Q: What surface of the target, LscR, does this nanobody cover?

A: A mostly helical face with a nonpolar patch, bordered by polar side chains and a loop. All structures and binding changes here come from computer prediction, not from experiment.

Q: The target sequence is MQTTGSHGMNEILDQLRKEFATPCPSLSAVRERYFSHLSNDRNLLRKINAGRIDLKVSRTGGSRQGHPFVYLHDLAKYLSAIVTNRAA

The starting nanobody is QVQLQESGGGLVQAGGSLRLSCAASGTSQRDTLWGWYRQAPGKEREFVAAILNFRLTLYADSVKGRFTISRDNAKNTVYLQMNSLKPEDTAVYYCAVHIWSENESDYKEYWGQGTQVTVSS

Structure prediction before any mutation:
């Protein structure tokens, strides 16, 4: 049974809002805090694009050439899933 | 080779406190996800608490307000302070860490062998 659905995600999201000054931090800012074992953004993007990290990344202007960023809602969804799905 | 060593379990009367420790060796990663999980006899393993990146914490509803997770990066150790213990908290408590690697498809999950916590009524 999963006990951390939308309630657990909201608690994570509230904490993320206190940690980041923006609802949509850059991919670099997210990597520095939560994926610092990856040496650069390209390595992180490669793992995300390959489906190895289930994190939604958005781009400015909606273009592949735009700056990558992550909505805090999407980051909270990712973090909640990796923390709580192990119990079930 | 990552190894986790739990300690601090034991027998305590209801209302009492215990502090569990989980020390990691074989890794120097600073940004990992640490979690405590527990399994009572005849039940599935359940989530207790987690800490990500030194400050982001999440607790199961059943322990919220009674348990506190914390991390000492200098010792590469995570703690679970358990207060106001109840017989229902009786279980084997496991520490787990999720470690990311550039050479792997996803995170690697490492578990300790567990420490018994028994709360008498």
């Amino acid at each position: 049974m999963q006990t951390t659905g939308s309630h657990g995600m909201n608690e994570i999201l509230d904490q993320l809002r206190k940690e980041f000054a923006t609802p949509c931090p850059s991919l670099s800012a997210v990597r520095e805090r939560y994926f610092s074992h990856l040496s650069n953004d390209r390595n992180l993007l490669r793992k995300i694009n390959a489906g190895r990290i289930d994190l939604k990344v958005s781009r400015t202007g909606g273009s592949r050439q735009g700056h990558p960023f992550v909505y805090l809602h999407d980051l909270a969804k990712y973090l909640s899933a990796i923390v709580t799905n192990r119990a079930a | 080779q990552v190894q986790l060593q739990e300690s601090g379990g034991g027998l305590v009367q209801a209302g009492g406190s215990l502090r569990l420790s989980c020390a990691a060796s074989g890794t120097s990663q600073r940004d990992t996800l640490w979690g405590w999980y527990r399994q009572a006899p005849g039940k599935e393993r359940e989530f207790v608490a987690a800490i990500l990146n030194f400050r982001l914490t999440l607790y199961a509803d059943s322990v919220k307000g009674r348990f506190t997770i914390s991390r000492d990066n200098a010792k590469n150790t995570v703690y679970l302070q358990m207060n106001s213990l109840k017989p229902e908290d009786t279980a084997v408590y496991y520490c787990a860490v999720h470690i990311w690697s550039e050479n792997e498809s996803d995170y690697k999950e490492y578990w300790g062998q567990g420490t018994q916590v028994t709360v008498s009524s």

Numbering is sequential along each chain, and every mutation is in the binder. The first variant changes E to D at position 102 and S to Y at 105, both in CDR3. E102 has no steady contact, and S105 rests on target R52. Does this improve binding?

A: No, it's predicted to be roughly neutral. Y105 still rests on R52 and adds a backbone hydrogen bond, while D102 stays free. The starting design remains the current lead.

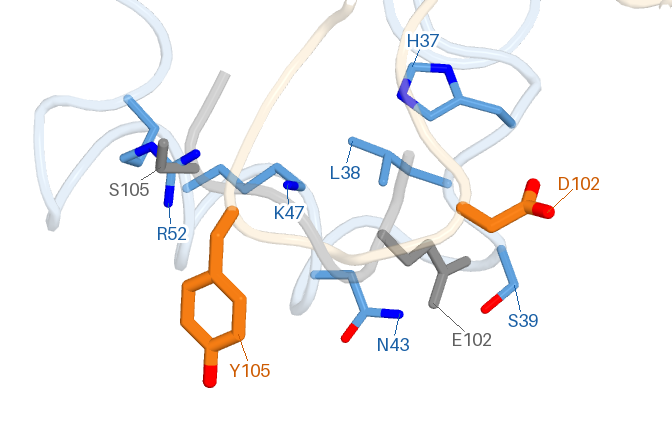
S105Y and E102D near target H37, K47 and R52, with old side chains gray, new ones orange and target residues blue. Here and below, any dashes link polar atoms that lie close in one sampled model; the discussion ignores those that don't recur across predictions.

Q: Are L to D at position 58, S to K at 101 and N to Y at 103 tolerated? L58, in CDR2, packs against target G8, E11 and V83. S101 grazes target H37, and N103 grazes K47.

A: No, predicted affinity is lost, and the modelled pose is too uncertain to read contacts from. Placing a negative charge between nonpolar V83 and acidic E11 is one plausible cause. The variant is dropped.

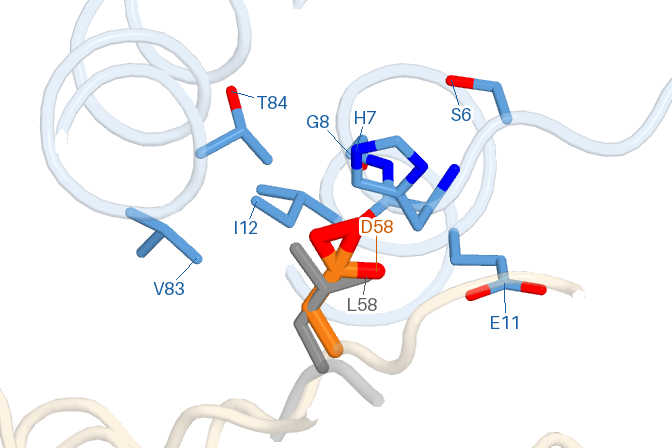
L58D with target G8, E11, I12 and V83.

Q: Does S to E at position 101, alone, reduce binding? That serine only brushes target H37.

A: No, it increases predicted binding, and this becomes the current lead. E101 also only brushes H37, so its own contacts don't explain the gain. Elsewhere, binder N103 forms a backbone-to-backbone hydrogen bond with H37, and binder W100 and L56 reach target I82 and L79, although a salt bridge to target R86 is among the contacts lost.

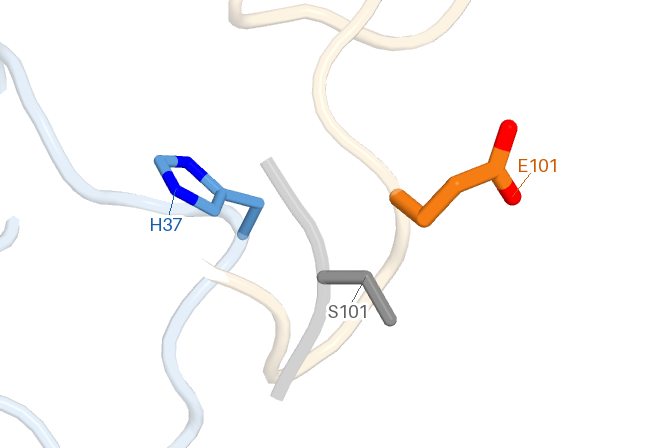
S101E beside target H37.

Q: Would D to S at position 31, H to F at 98 and S to V at 105 be a gain or a loss? D31, in CDR1, hydrogen-bonds to target S36 and H37. H98 lies against target R86, and S105 against K47 and I53.

A: A predicted gain, and all three carry forward. S31 still bonds to both loop residues, F98 lies against R86, and V105 adds target R52 to its contacts. Nonpolar groups may suit the long carbon stems of arginine and lysine, but no single mutation can take the credit.

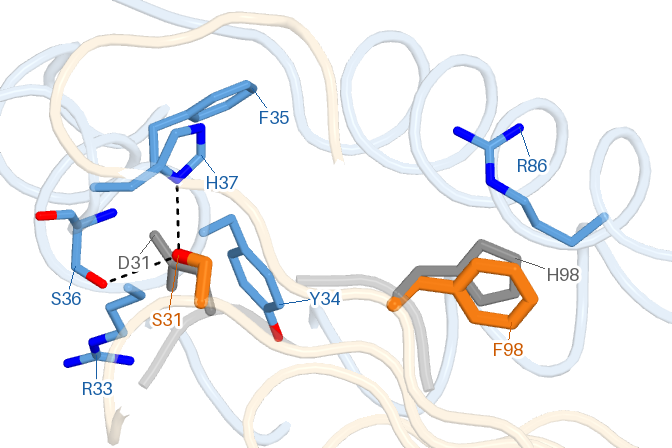
D31S and H98F with target S36, H37 and R86.

Q: Does changing W to Y at position 100 and N to Q at 103 improve binding? W100 touches target H37 and I82, while N103 hydrogen-bonds to H37, S39 and N43.

A: No, predicted binding is worse, so the current lead stays. Y100 keeps only H37, and Q103 has no steady contact. Glutamine offers the same amide as asparagine, but one extra carbon may put it out of register with its partners.

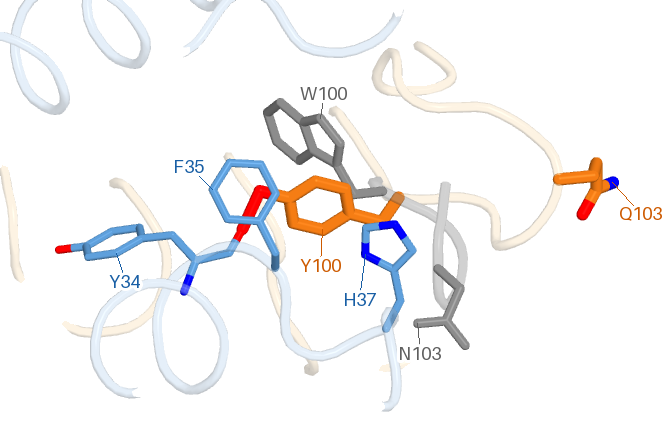
N103Q and W100Y near target Y34, F35 and H37, with the old binder laid onto the new pose.

Q: Is L to I at both positions 52 and 58 tolerated? In CDR2, L52 contacts target Y34 and L79, and L58 contacts G8, E11, I12 and V83.

A: Yes, and predicted affinity even improves, making this the current lead. I52 adds V83, and I58 now sits on I12, L79 and V83, an entirely nonpolar set. Binder L33, Y37 and A50 also regain contacts with target I82 or V83. Isoleucine branches closer to the backbone, a shape that may fit this patch more snugly.

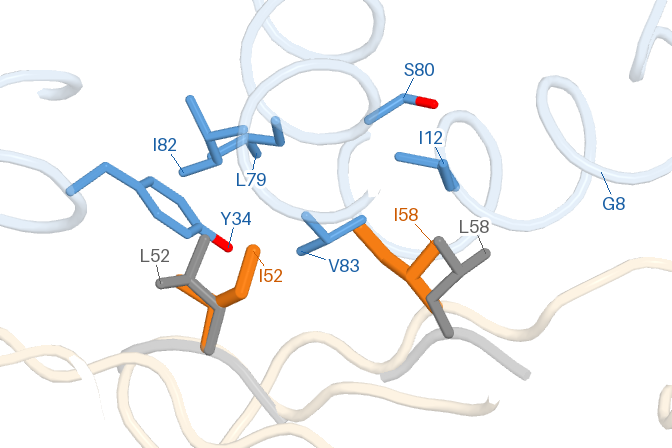
L58I and L52I with target I12, Y34, L79 and V83.

Q: Does T to Q at position 57, with I to Y at 58, reduce binding? T57 holds target Q15 through backbone and side-chain hydrogen bonds, and I58 covers I12, L79 and V83.

A: Yes, predicted binding falls sharply, and neither is kept. Q57 retains only the backbone bond. Y58 trades L79 for G8, and binder Y37 loses its bond to the V83 backbone. The large ring may keep the surfaces from closing.

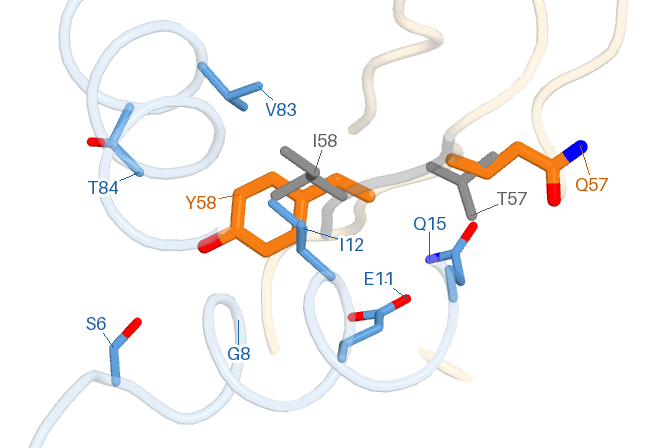
I58Y and T57Q with target G8, I12, Q15 and V83.

Q: Would R to H at position 55 and W to F at 100 be a gain or a loss? R55 forms a salt bridge with target E19, and W100 touches H37 and I82.

A: A gain in the prediction, and both join the current lead. H55 hydrogen-bonds to E19 and packs against it, F100 keeps H37 alone, and binder N53 settles onto target Y34. A compact ring may serve as well as an exposed salt bridge, though either mutation could be responsible.

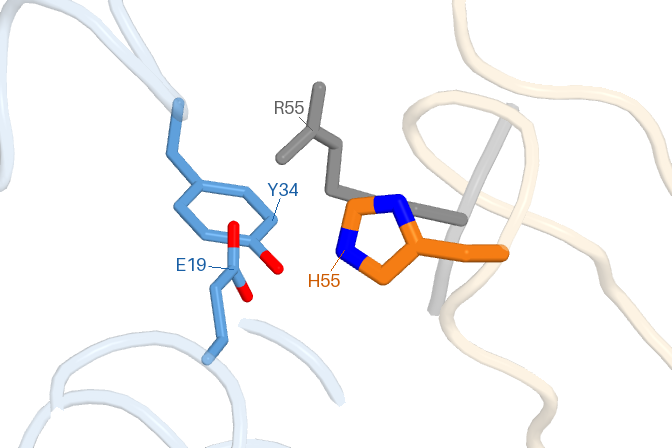
R55H with target E19 and Y34.

Q: Does N to R at position 103, with Y to W at 107, improve binding? N103 bonds to target H37, S39 and N43, while Y107 only skims R86.

A: No, the prediction is for weaker binding, so both are discarded. W107 bonds to target Y78 and packs against I82, but R103 finds no steady partner. Those new contacts apparently cannot replace the asparagine's network.

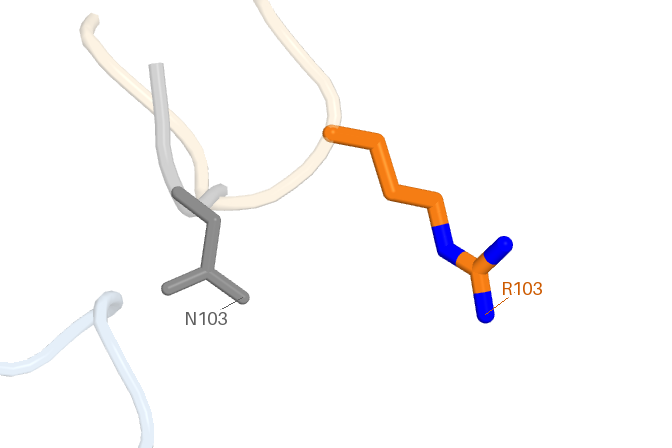
N103R, with the old binder laid onto the new pose and no target residue close enough to draw.

Q: Are R to N at position 30 and F to L at 100 tolerated? R30 makes glancing contact with target S36 and H37, and F100 leans on H37.

A: Yes, with predicted affinity about unchanged, and the current lead stands. N30 has no steady contact, and L100 still leans on H37, so a ring seems unnecessary there. Binder N103 loses its bonds to target S39 without evident cost.

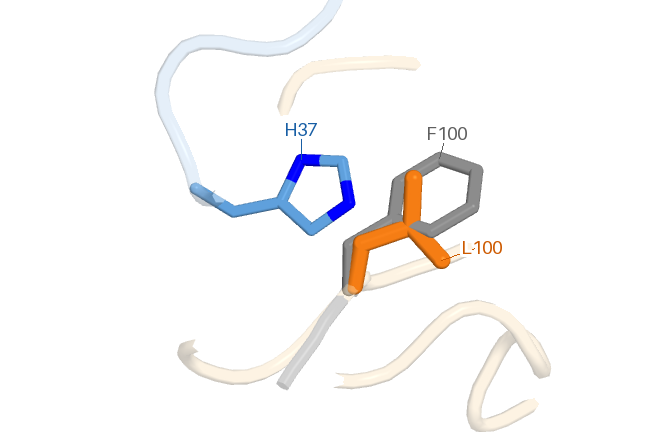
F100L beside target H37.

Q: Does changing R to Y at position 30, T to H at 57 and Y to F at 107 reduce binding? R30 skims target S36 and H37, T57 bonds twice to Q15, and Y107 skims R86.

A: No, predicted binding holds, without displacing the current lead. Y30 has no steady contact, F107 packs against R86, and H57 keeps just the backbone bond to Q15. The threonine's side-chain bond therefore looks dispensable, which points toward Y58 in the earlier T57Q variant.

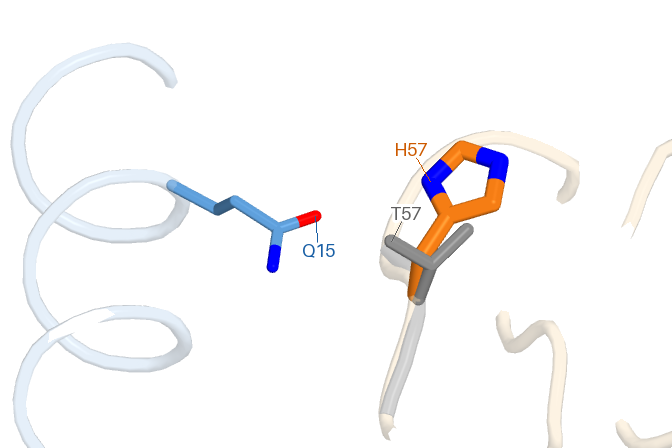
T57H beside target Q15.

Q: Would L to V at position 56, F to Y at 100 and E to D at 104 be a gain or a loss? L56 rests on target Q15, L16 and L79. F100 touches target H37, to which E104 makes a backbone hydrogen bond.

A: A predicted loss, so none is kept. Y100 adds a hydrogen bond to target R86 and D104 a salt bridge to R52, but V56 touches only Y34. Valine is probably too short to reach the leucine's partners, and the extra polar contacts don't seem to compensate.

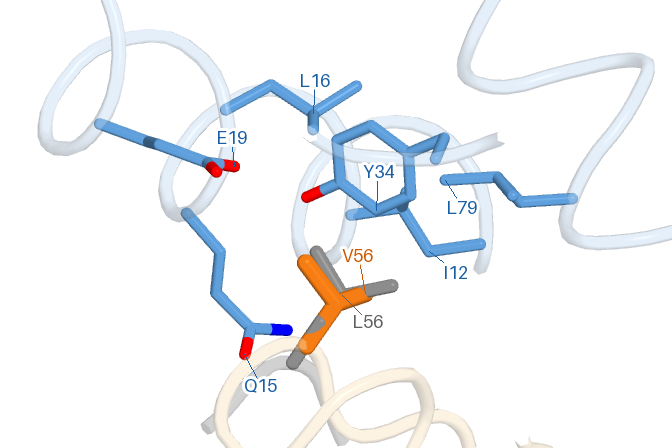
L56V with target Q15, L16, Y34 and L79.

Q: Does L to T at position 33, with Y to L at 107, improve binding? L33, in CDR1, covers target I82 and V83, while Y107 hardly reaches R86.

A: No, modelled binding worsens, and the current lead is unchanged. L107 packs against R86, but T33 leaves I82 and only grazes V83. A smaller, more polar residue likely leaves that nonpolar spot poorly covered.

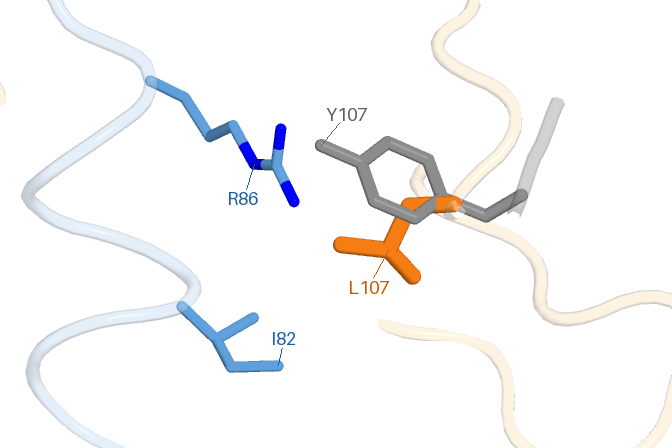
Y107L with target I82 and R86.

Q: Are L to I at position 56 and N to V at 103 tolerated? L56 contacts target Q15, L16 and L79, and N103 bonds to H37, S39 and N43.

A: No, predicted affinity drops steeply, and the pair is dropped. I56 gains target I12 and Y34 but loses L79, as does binder I58. V103 has no amide for hydrogen bonding and makes no steady contact. Two separate parts of the interface are disturbed, which may explain the size of the loss.

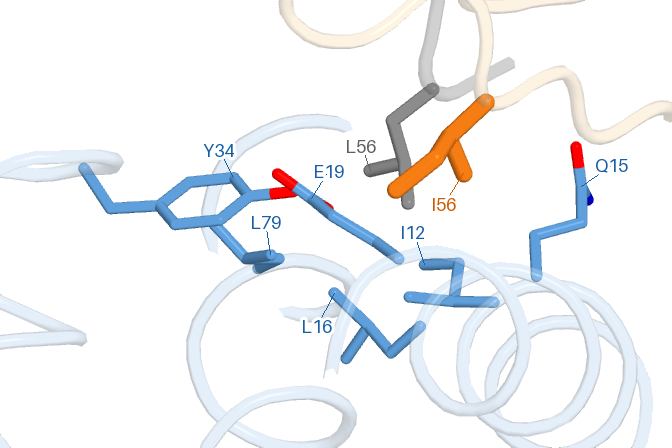
L56I with target I12, Q15, L16, Y34 and L79.

Q: Does I to T at position 58, with F to Y at 98, reduce binding? I58 sits on target I12, L79 and V83, and F98 on R86.

A: Yes, by a large predicted margin, so neither carries forward. Y98 still lies on R86. T58 keeps I12 and bonds to target E11, but abandons L79 and V83. A hydrogen bond at the edge is probably a poor trade for that nonpolar packing.

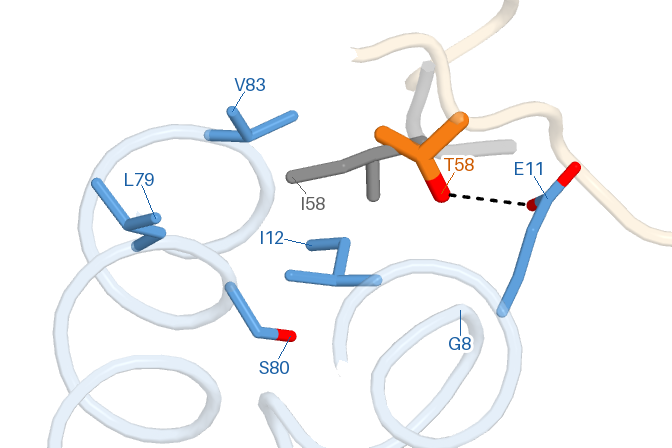
I58T with target E11, I12, L79 and V83.

Q: Would I to V at position 52, F to L at 100 and Y to D at 107 be a gain or a loss? I52 touches target Y34 and L79, F100 touches H37, and Y107 brushes R86.

A: A loss, as predicted, and the current lead stays. L100 keeps H37 and D107 forms a salt bridge with R86, but V52 loses L79, and binder N103 loses its backbone bond to H37. Since L100 is tolerated in another variant, the shorter valine or the new charge is the likelier cause.

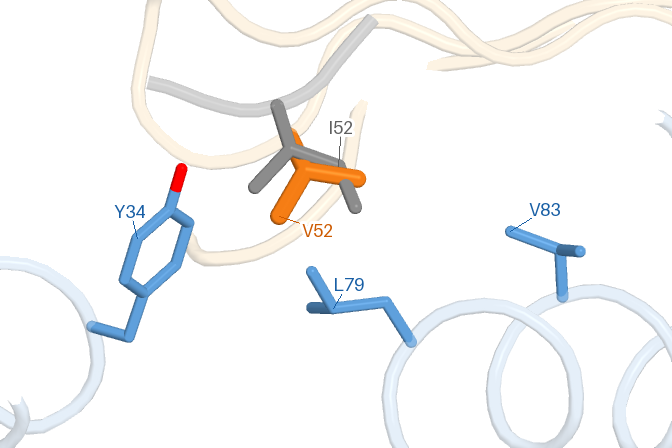
I52V with target Y34, L79 and V83.

Q: Which design comes out best?

A: The current lead, carrying D31S, L52I, R55H, L58I, H98F, W100F, S101E and S105V. It is predicted to bind far better than the start, with a confidently modelled interface.

Its sequence is QVQLQESGGGLVQAGGSLRLSCAASGTSQRSTLWGWYRQAPGKEREFVAAIINFHLTIYADSVKGRFTISRDNAKNTVYLQMNSLKPEDTAVYYCAVFIFEENEVDYKEYWGQGTQVTVSS

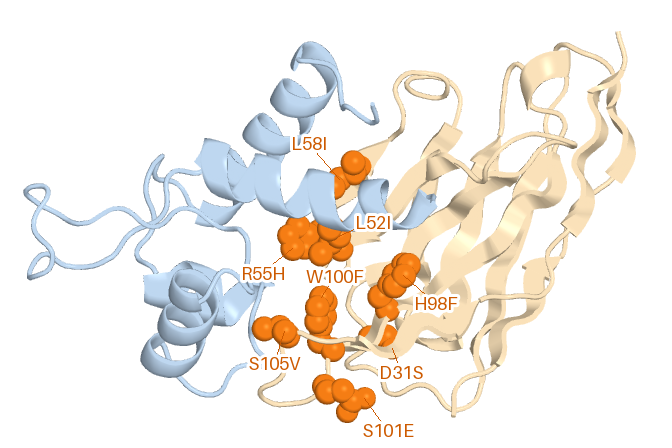
The whole final complex, with the target pale blue, the binder pale orange and side chains that differ from the start as orange spheres.

Q: What does this target want from a binder?

A: Most mutations come in groups, so individual preferences are inferences. The predictions favor medium-sized aliphatic side chains over target I12, L16, L79, I82 and V83: leucine at binder positions 33 and 56, and isoleucine at 52 and 58. At the target's loop, they favor asparagine at binder 103, whose three replacements with readable poses all lose steady contact.

Around that core, they favor binder H55 against target E19, a backbone bond from binder 57 to Q15, and nonpolar residues at binder 98, 100 and 105 against R86, H37 and the K47 region, respectively. Glutamate at binder 101 helps for unclear reasons, while 30 appears permissive. They disfavor shortening the core side chains, placing charged, polar or bulky residues at 58, and giving up nonpolar packing for extra hydrogen bonds or salt bridges at the rim.